# Nanobody variants against a bacterial type II toxin-antitoxin system death-on-curing family toxin

Target toxin: MTEQKEPAWIKKKLAVAIHHELLERHGGARGLRDEKLLESALARPQNLYAYAKPDLCDMAGAYAAGIIRNHPFADGNKRTGFVVAAVFLDSNGVELTATEEEVVAMTQAFAAGDVEESGYTQWLKDKTRPLAPADTPLPKPHQGSAKKKASPRPRRKR

Starting nanobody binder, numbered sequentially along the chain: AVQLQASGGGFVQPGGSLRLSCAASGFSVGDNSMGWFRQAPGKEREFVSYIKTGEGSTYYADSVKGRFTISRDNSKNTVYLQMNSLRAEDTATYYCAKISSFIPPTIPSYIHYWGQGTQVTVSS

The structures and binding effects described here, however plausible, are computed rather than measured.

## CDR1 and the edge of CDR3

In the first trial, Asn32Tyr and Pro108Ile in the binder's loops are predicted to favor binding. In CDR1, Asn32 has no stable partner, whereas Tyr32 hydrogen-bonds to target Arg129 and rests against it, a pairing well suited to a polar aromatic ring. In CDR3, Ile108 gives up proline's marginal contacts with target Leu14 and Pro141. Tyrosine seems the likelier contributor, although the binder also shifts. This variant becomes the current lead.

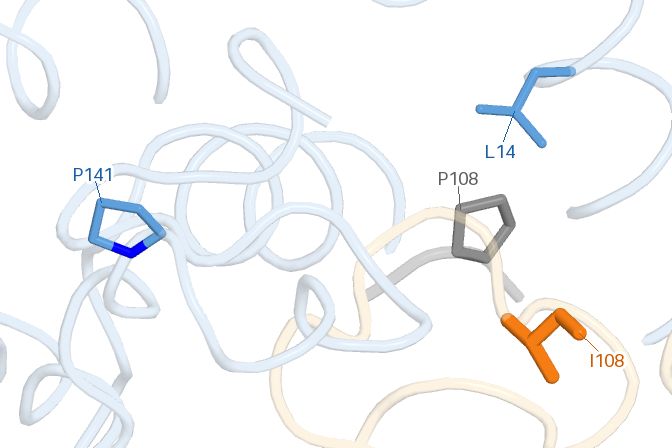
Pro108Ile, with the old side chain in gray, the new one in orange, and target Leu14 and Pro141 in blue. In every panel, a dashed line is a polar contact in that particular model; the description keeps to bonds found in a majority of the models.

## CDR3 against the target helices

In the Pro104Gln and His112Arg variant, the binder's predicted hold is far weaker. In the current lead, Pro104 sits against target Glu21 and Leu22, while binder His112 hydrogen-bonds to the backbone of target Asp90 and touches Ser91. The variant cannot be placed reliably, so its contacts are unknown.

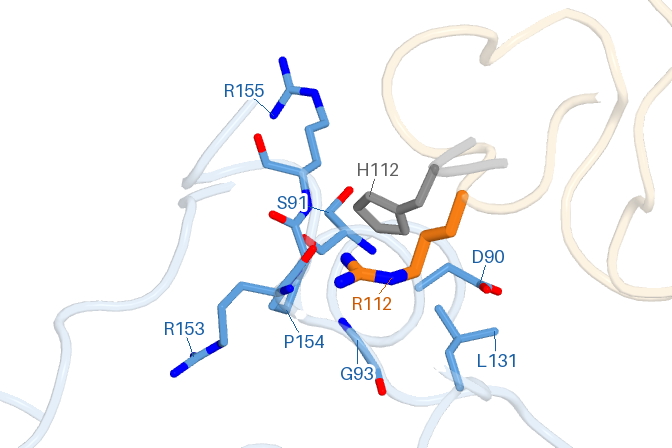
His112Arg, superimposed on the current lead's pose, near target Asp90, Ser91 and Leu131.

The next trial examines Pro104Tyr with His112Lys. Modelled binding is greatly diminished, again without a dependable pose. Different replacements at the same positions fare similarly, suggesting that the compact proline, the histidine or both matter.

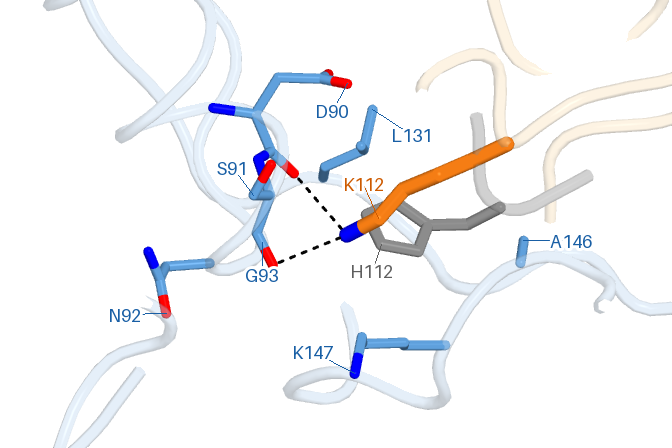
His112Lys with target Asp90, Ser91 and Leu131.

Under Pro104Tyr and Ser109Gly, predicted affinity moves sharply downward, and the binding geometry is uncertain. Binder His112 is retained here and Ser109 only grazes target Leu14, which points toward the loss of proline, although glycine could also loosen the loop.

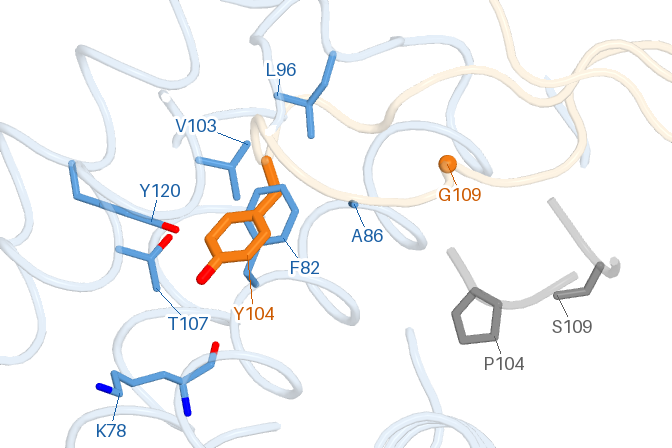
Pro104Tyr and Ser109Gly, superimposed on the current lead's pose, with target Phe82, Ala86 and Leu96.

With Pro104Lys and Ile107Val, computed binding is much worse. Valine shortens a side chain that lies against target Leu14, Ala17 and Ile18, and no trustworthy pose emerges. Every variant lacking binder Pro104 shares this problem, so its rigid ring plausibly shapes CDR3 to fit the helix. The current lead stands.

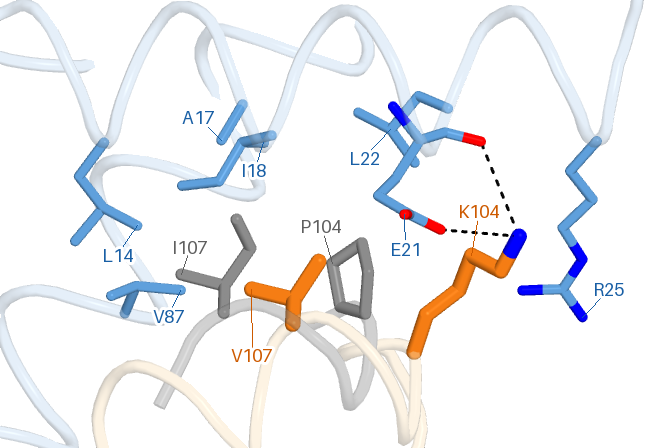
Pro104Lys and Ile107Val with target Leu14, Ala17, Ile18, Glu21 and Leu22.

## The target's strands and adjoining surfaces

Next come Tyr32Ala and Tyr113Phe, and predicted affinity worsens. Alanine loses the hydrogen bond and packing with target Arg129. Binder Phe113 lacks the hydroxyl of tyrosine, and as the pose changes it trades a hydrogen bond to the backbone of target Ala132, and contacts along Ala132 to Ala134, for packing against Leu131. Either loss could explain the result.

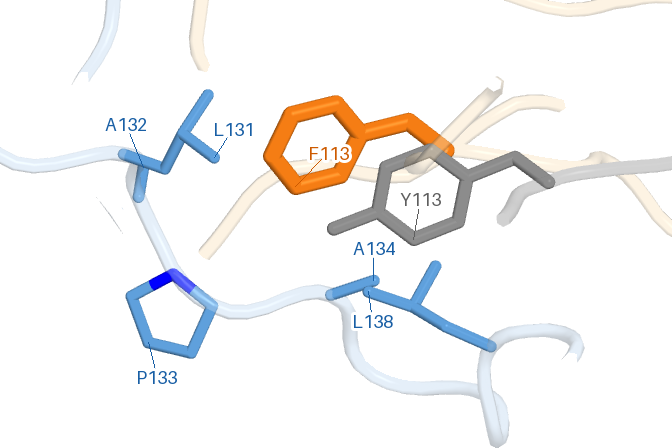
Tyr113Phe with target Leu131, Ala132, Pro133 and Ala134.

Ser101Tyr and Ser109Gln within CDR3 are expected to disfavor binding. The serines lightly touch target Glu100 and Leu14, respectively, while tyrosine only skims target Ala98 and glutamine finds no lasting partner. The binder shifts and loses hydrogen bonds to target Arg129 and Asp90, suggesting that the added bulk disturbs more than it contributes.

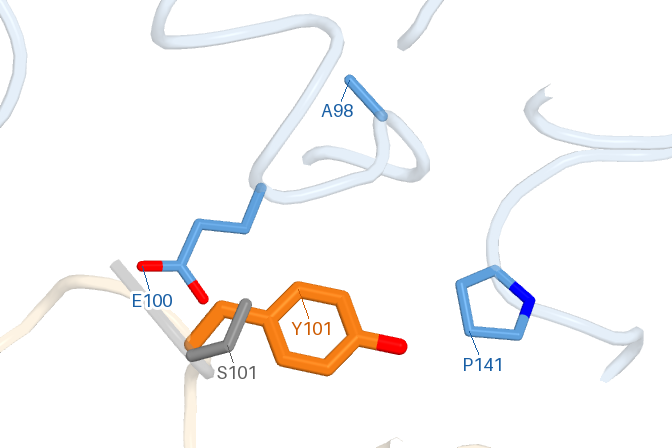
Ser101Tyr with target Ala98, Glu100 and Pro141.

In the Tyr32Phe and Phe102Arg variant, the modelled hold is much weaker. Binder Phe102 normally nestles among target Phe82, Leu96, Thr99, Glu100 and Val103, a site whose nonpolar side chains probably accommodate a charge poorly. The other mutation removes the hydroxyl from the residue that hydrogen-bonds to target Arg129. No reliable pose is available, and the two effects cannot be separated.

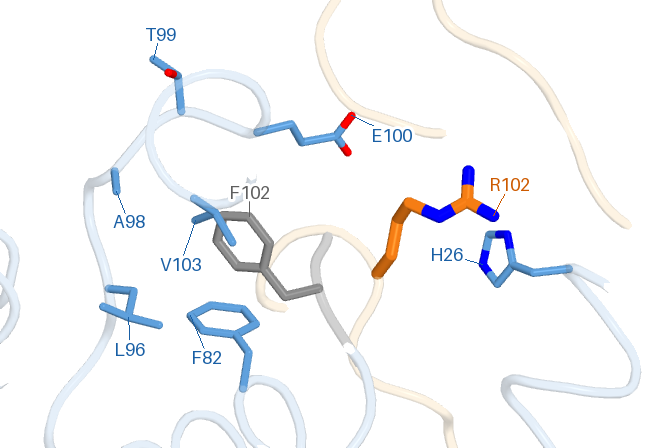
Phe102Arg, superimposed on the current lead's pose, with target Phe82, Leu96, Glu100 and Val103.

## The surface around target Val87 and Asp90

This trial examines Tyr110Ser with His112Phe. Predicted binding is greatly diminished. Both original residues contact target Asp90 and Ser91, and neither replacement keeps a steady partner, perhaps because serine is too short and a phenyl ring lacks histidine's hydrogen-bonding groups. The displaced binder also loses the salt bridge from its Lys52 to target Glu100.

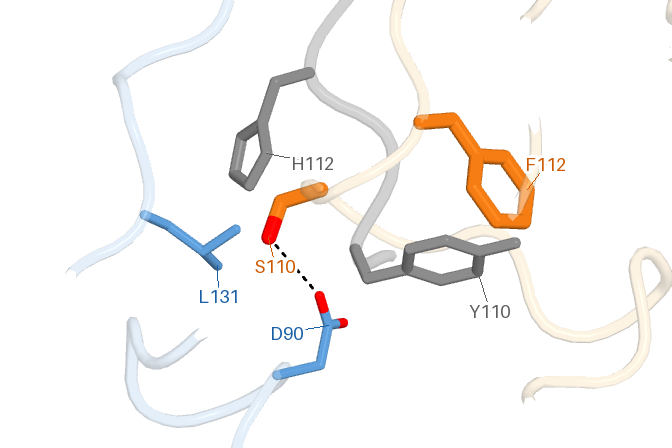
Tyr110Ser and His112Phe near target Asp90 and Leu131, with the earlier binder superimposed on the new pose.

Under Ile107Leu and Tyr110Phe, computed affinity moves upward. Binder Phe110 keeps contact with target Asp90 and exchanges Ser91 for Val87, a suitable neighbor for a nonpolar ring. Binder Leu107 merely brushes target Ile18, making less contact than isoleucine. The gain may partly reflect a new pose, in which binder Val2 forms a backbone hydrogen bond with target Ala134 and, along with binder Phe27, meets target Leu138. The hydrogen bond to target Arg129 is lost. Both mutations join the current lead.

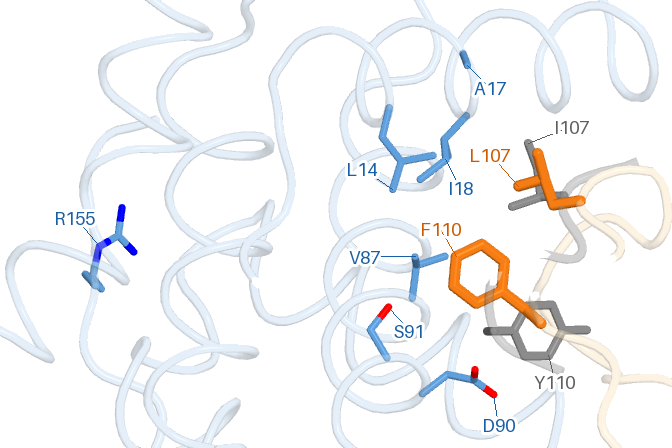
Ile107Leu and Tyr110Phe with target Leu14, Ile18, Val87, Asp90 and Ser91.

With Ser101Tyr and Phe110Tyr, predicted binding is far worse. Binder Tyr101 turns a slight contact with target Glu100 into a hydrogen bond, and binder Tyr110 lies against target Leu14 and Val87 instead of Val87 and Asp90. However, binder Phe102 loses target Thr99 and Glu100, and binder Ile103 loses target Ala86. The added bond may not repay this disturbed packing.

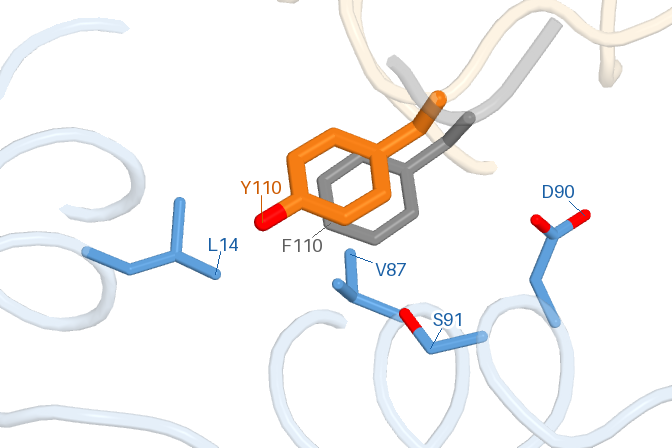
Phe110Tyr with target Leu14, Val87, Asp90 and Ser91.

## Contacts at and beside the target's acidic residues

The next trial pairs Thr106Phe with His112Arg, and expected affinity declines. Phenylalanine replaces threonine's hydrogen bond to target Glu21 with packing along Ala17, Ile18 and Glu21. Arginine forms a salt bridge with target Asp90, where histidine offers a hydrogen bond. These reasonable local contacts do not explain the decline, but the binder moves and its Val2 and Phe27 leave target Leu138.

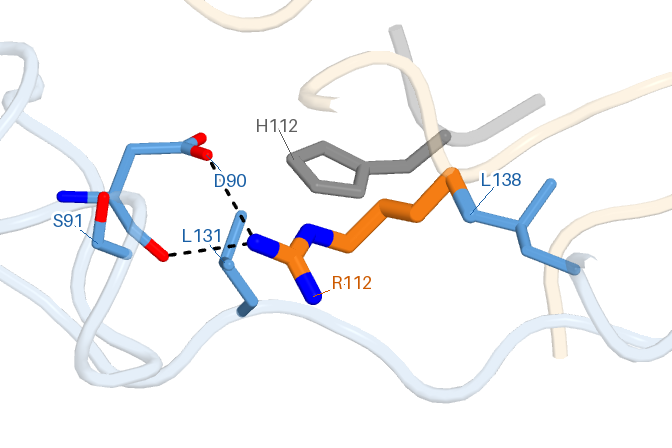
His112Arg with target Asp90, Ser91, Leu131 and Leu138.

Lys52Asn in CDR2 and Phe102Ser in CDR3 are predicted to disfavor binding. Neutral asparagine reduces the salt bridge with target Glu100 to a faint contact, and serine retains only target Phe82 from the site that phenylalanine fills. Lost charge pairing and lost nonpolar burial may both contribute.

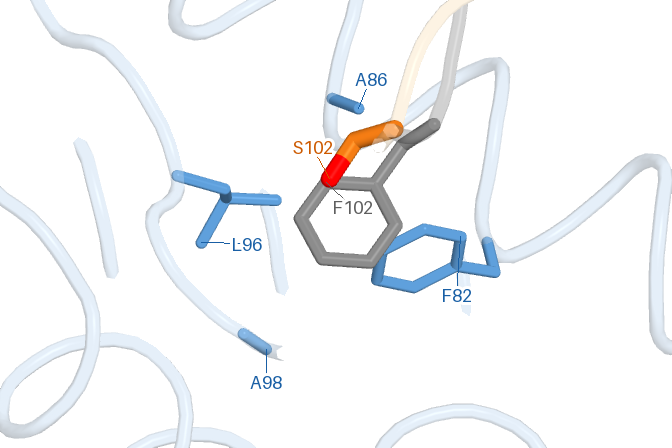
Phe102Ser near target Phe82, Ala86 and Leu96, with the earlier binder superimposed on the new pose.

In the Thr106Phe and Phe110Leu variant, the computed hold is weaker. Binder Phe106 again forfeits the hydrogen bond to target Glu21, and in the altered pose binder Leu110 meets target Ser91 instead of Val87 and Asp90. Both trials containing Thr106Phe fall behind, which hints that threonine's polar contact is useful. The current lead is unchanged.

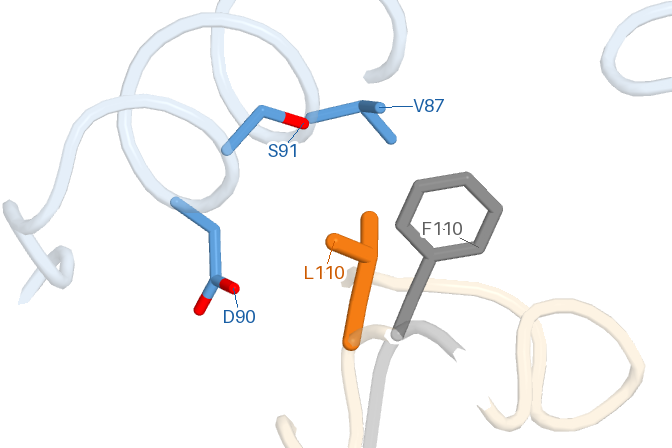
Phe110Leu near target Val87, Asp90 and Ser91, with the earlier binder superimposed on the new pose.

Here Ile99Leu is examined with Phe110Leu. Predicted binding is enhanced, and both mutations are kept. Binder residue 99 has no stable target contact in either form, while Leu110 stays against target Val87 and releases Asp90, so the local contacts offer little explanation. As the binder resettles, its Val2 exchanges a backbone hydrogen bond with target Ala134 for bonds with Pro133 and Asp135, and binder Tyr32 hydrogen-bonds to target Glu95. Binder Val2 and Phe27 leave target Leu138 here too, so those contacts appear dispensable.

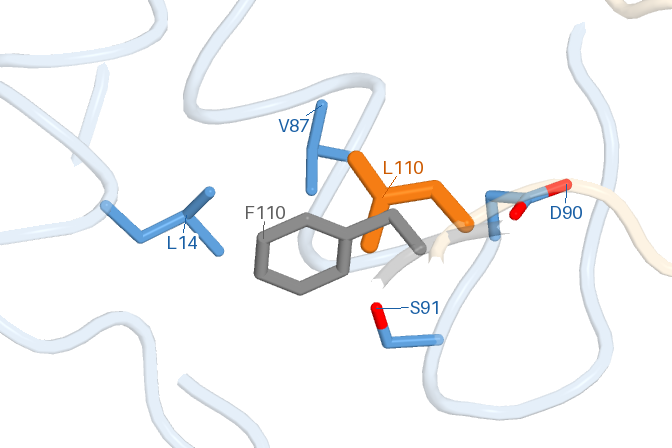
Phe110Leu with target Leu14, Val87, Asp90 and Ser91.

## The whole interface

The best design overall carries Asn32Tyr, Ile99Leu, Ile107Leu, Pro108Ile and Tyr110Leu. Its predicted binding is far better than that of the starting nanobody, and its interface is modelled with confidence.

Final sequence: AVQLQASGGGFVQPGGSLRLSCAASGFSVGDYSMGWFRQAPGKEREFVSYIKTGEGSTYYADSVKGRFTISRDNSKNTVYLQMNSLRAEDTATYYCAKLSSFIPPTLISLIHYWGQGTQVTVSS

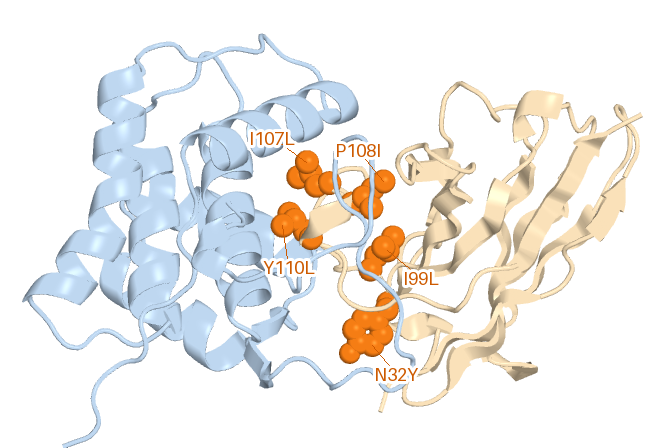
The final complex, with the target in pale blue, the binder in pale orange and side chains that differ from the start as orange spheres.

The predictions favor a CDR3 that presents nonpolar side chains to the target's helices and adjacent strand. Binder Phe102 sits against target Phe82, Leu96 and Val103, the rigid Pro104 against target Glu21 and Leu22, Leu107 against target Ile18, and Ile103 and Leu110 against target Val87.

Around these, the favored designs keep matched polar groups. Binder Lys52 supplies a positive charge for target Glu100, while Thr106 and His112 hydrogen-bond to target Glu21 and Asp90, respectively. Binder Tyr32 engages target Glu95 and Arg129, and binder Tyr113 and Val2 hydrogen-bond to the target backbone between Ala132 and Asp135.

The predictions disfavor replacing binder Pro104, placing a small polar or charged residue at 102, adding aromatic bulk at 101 or 106, and stripping away the polar partners. Because every trial combines mutations, these preferences for individual positions remain inferences.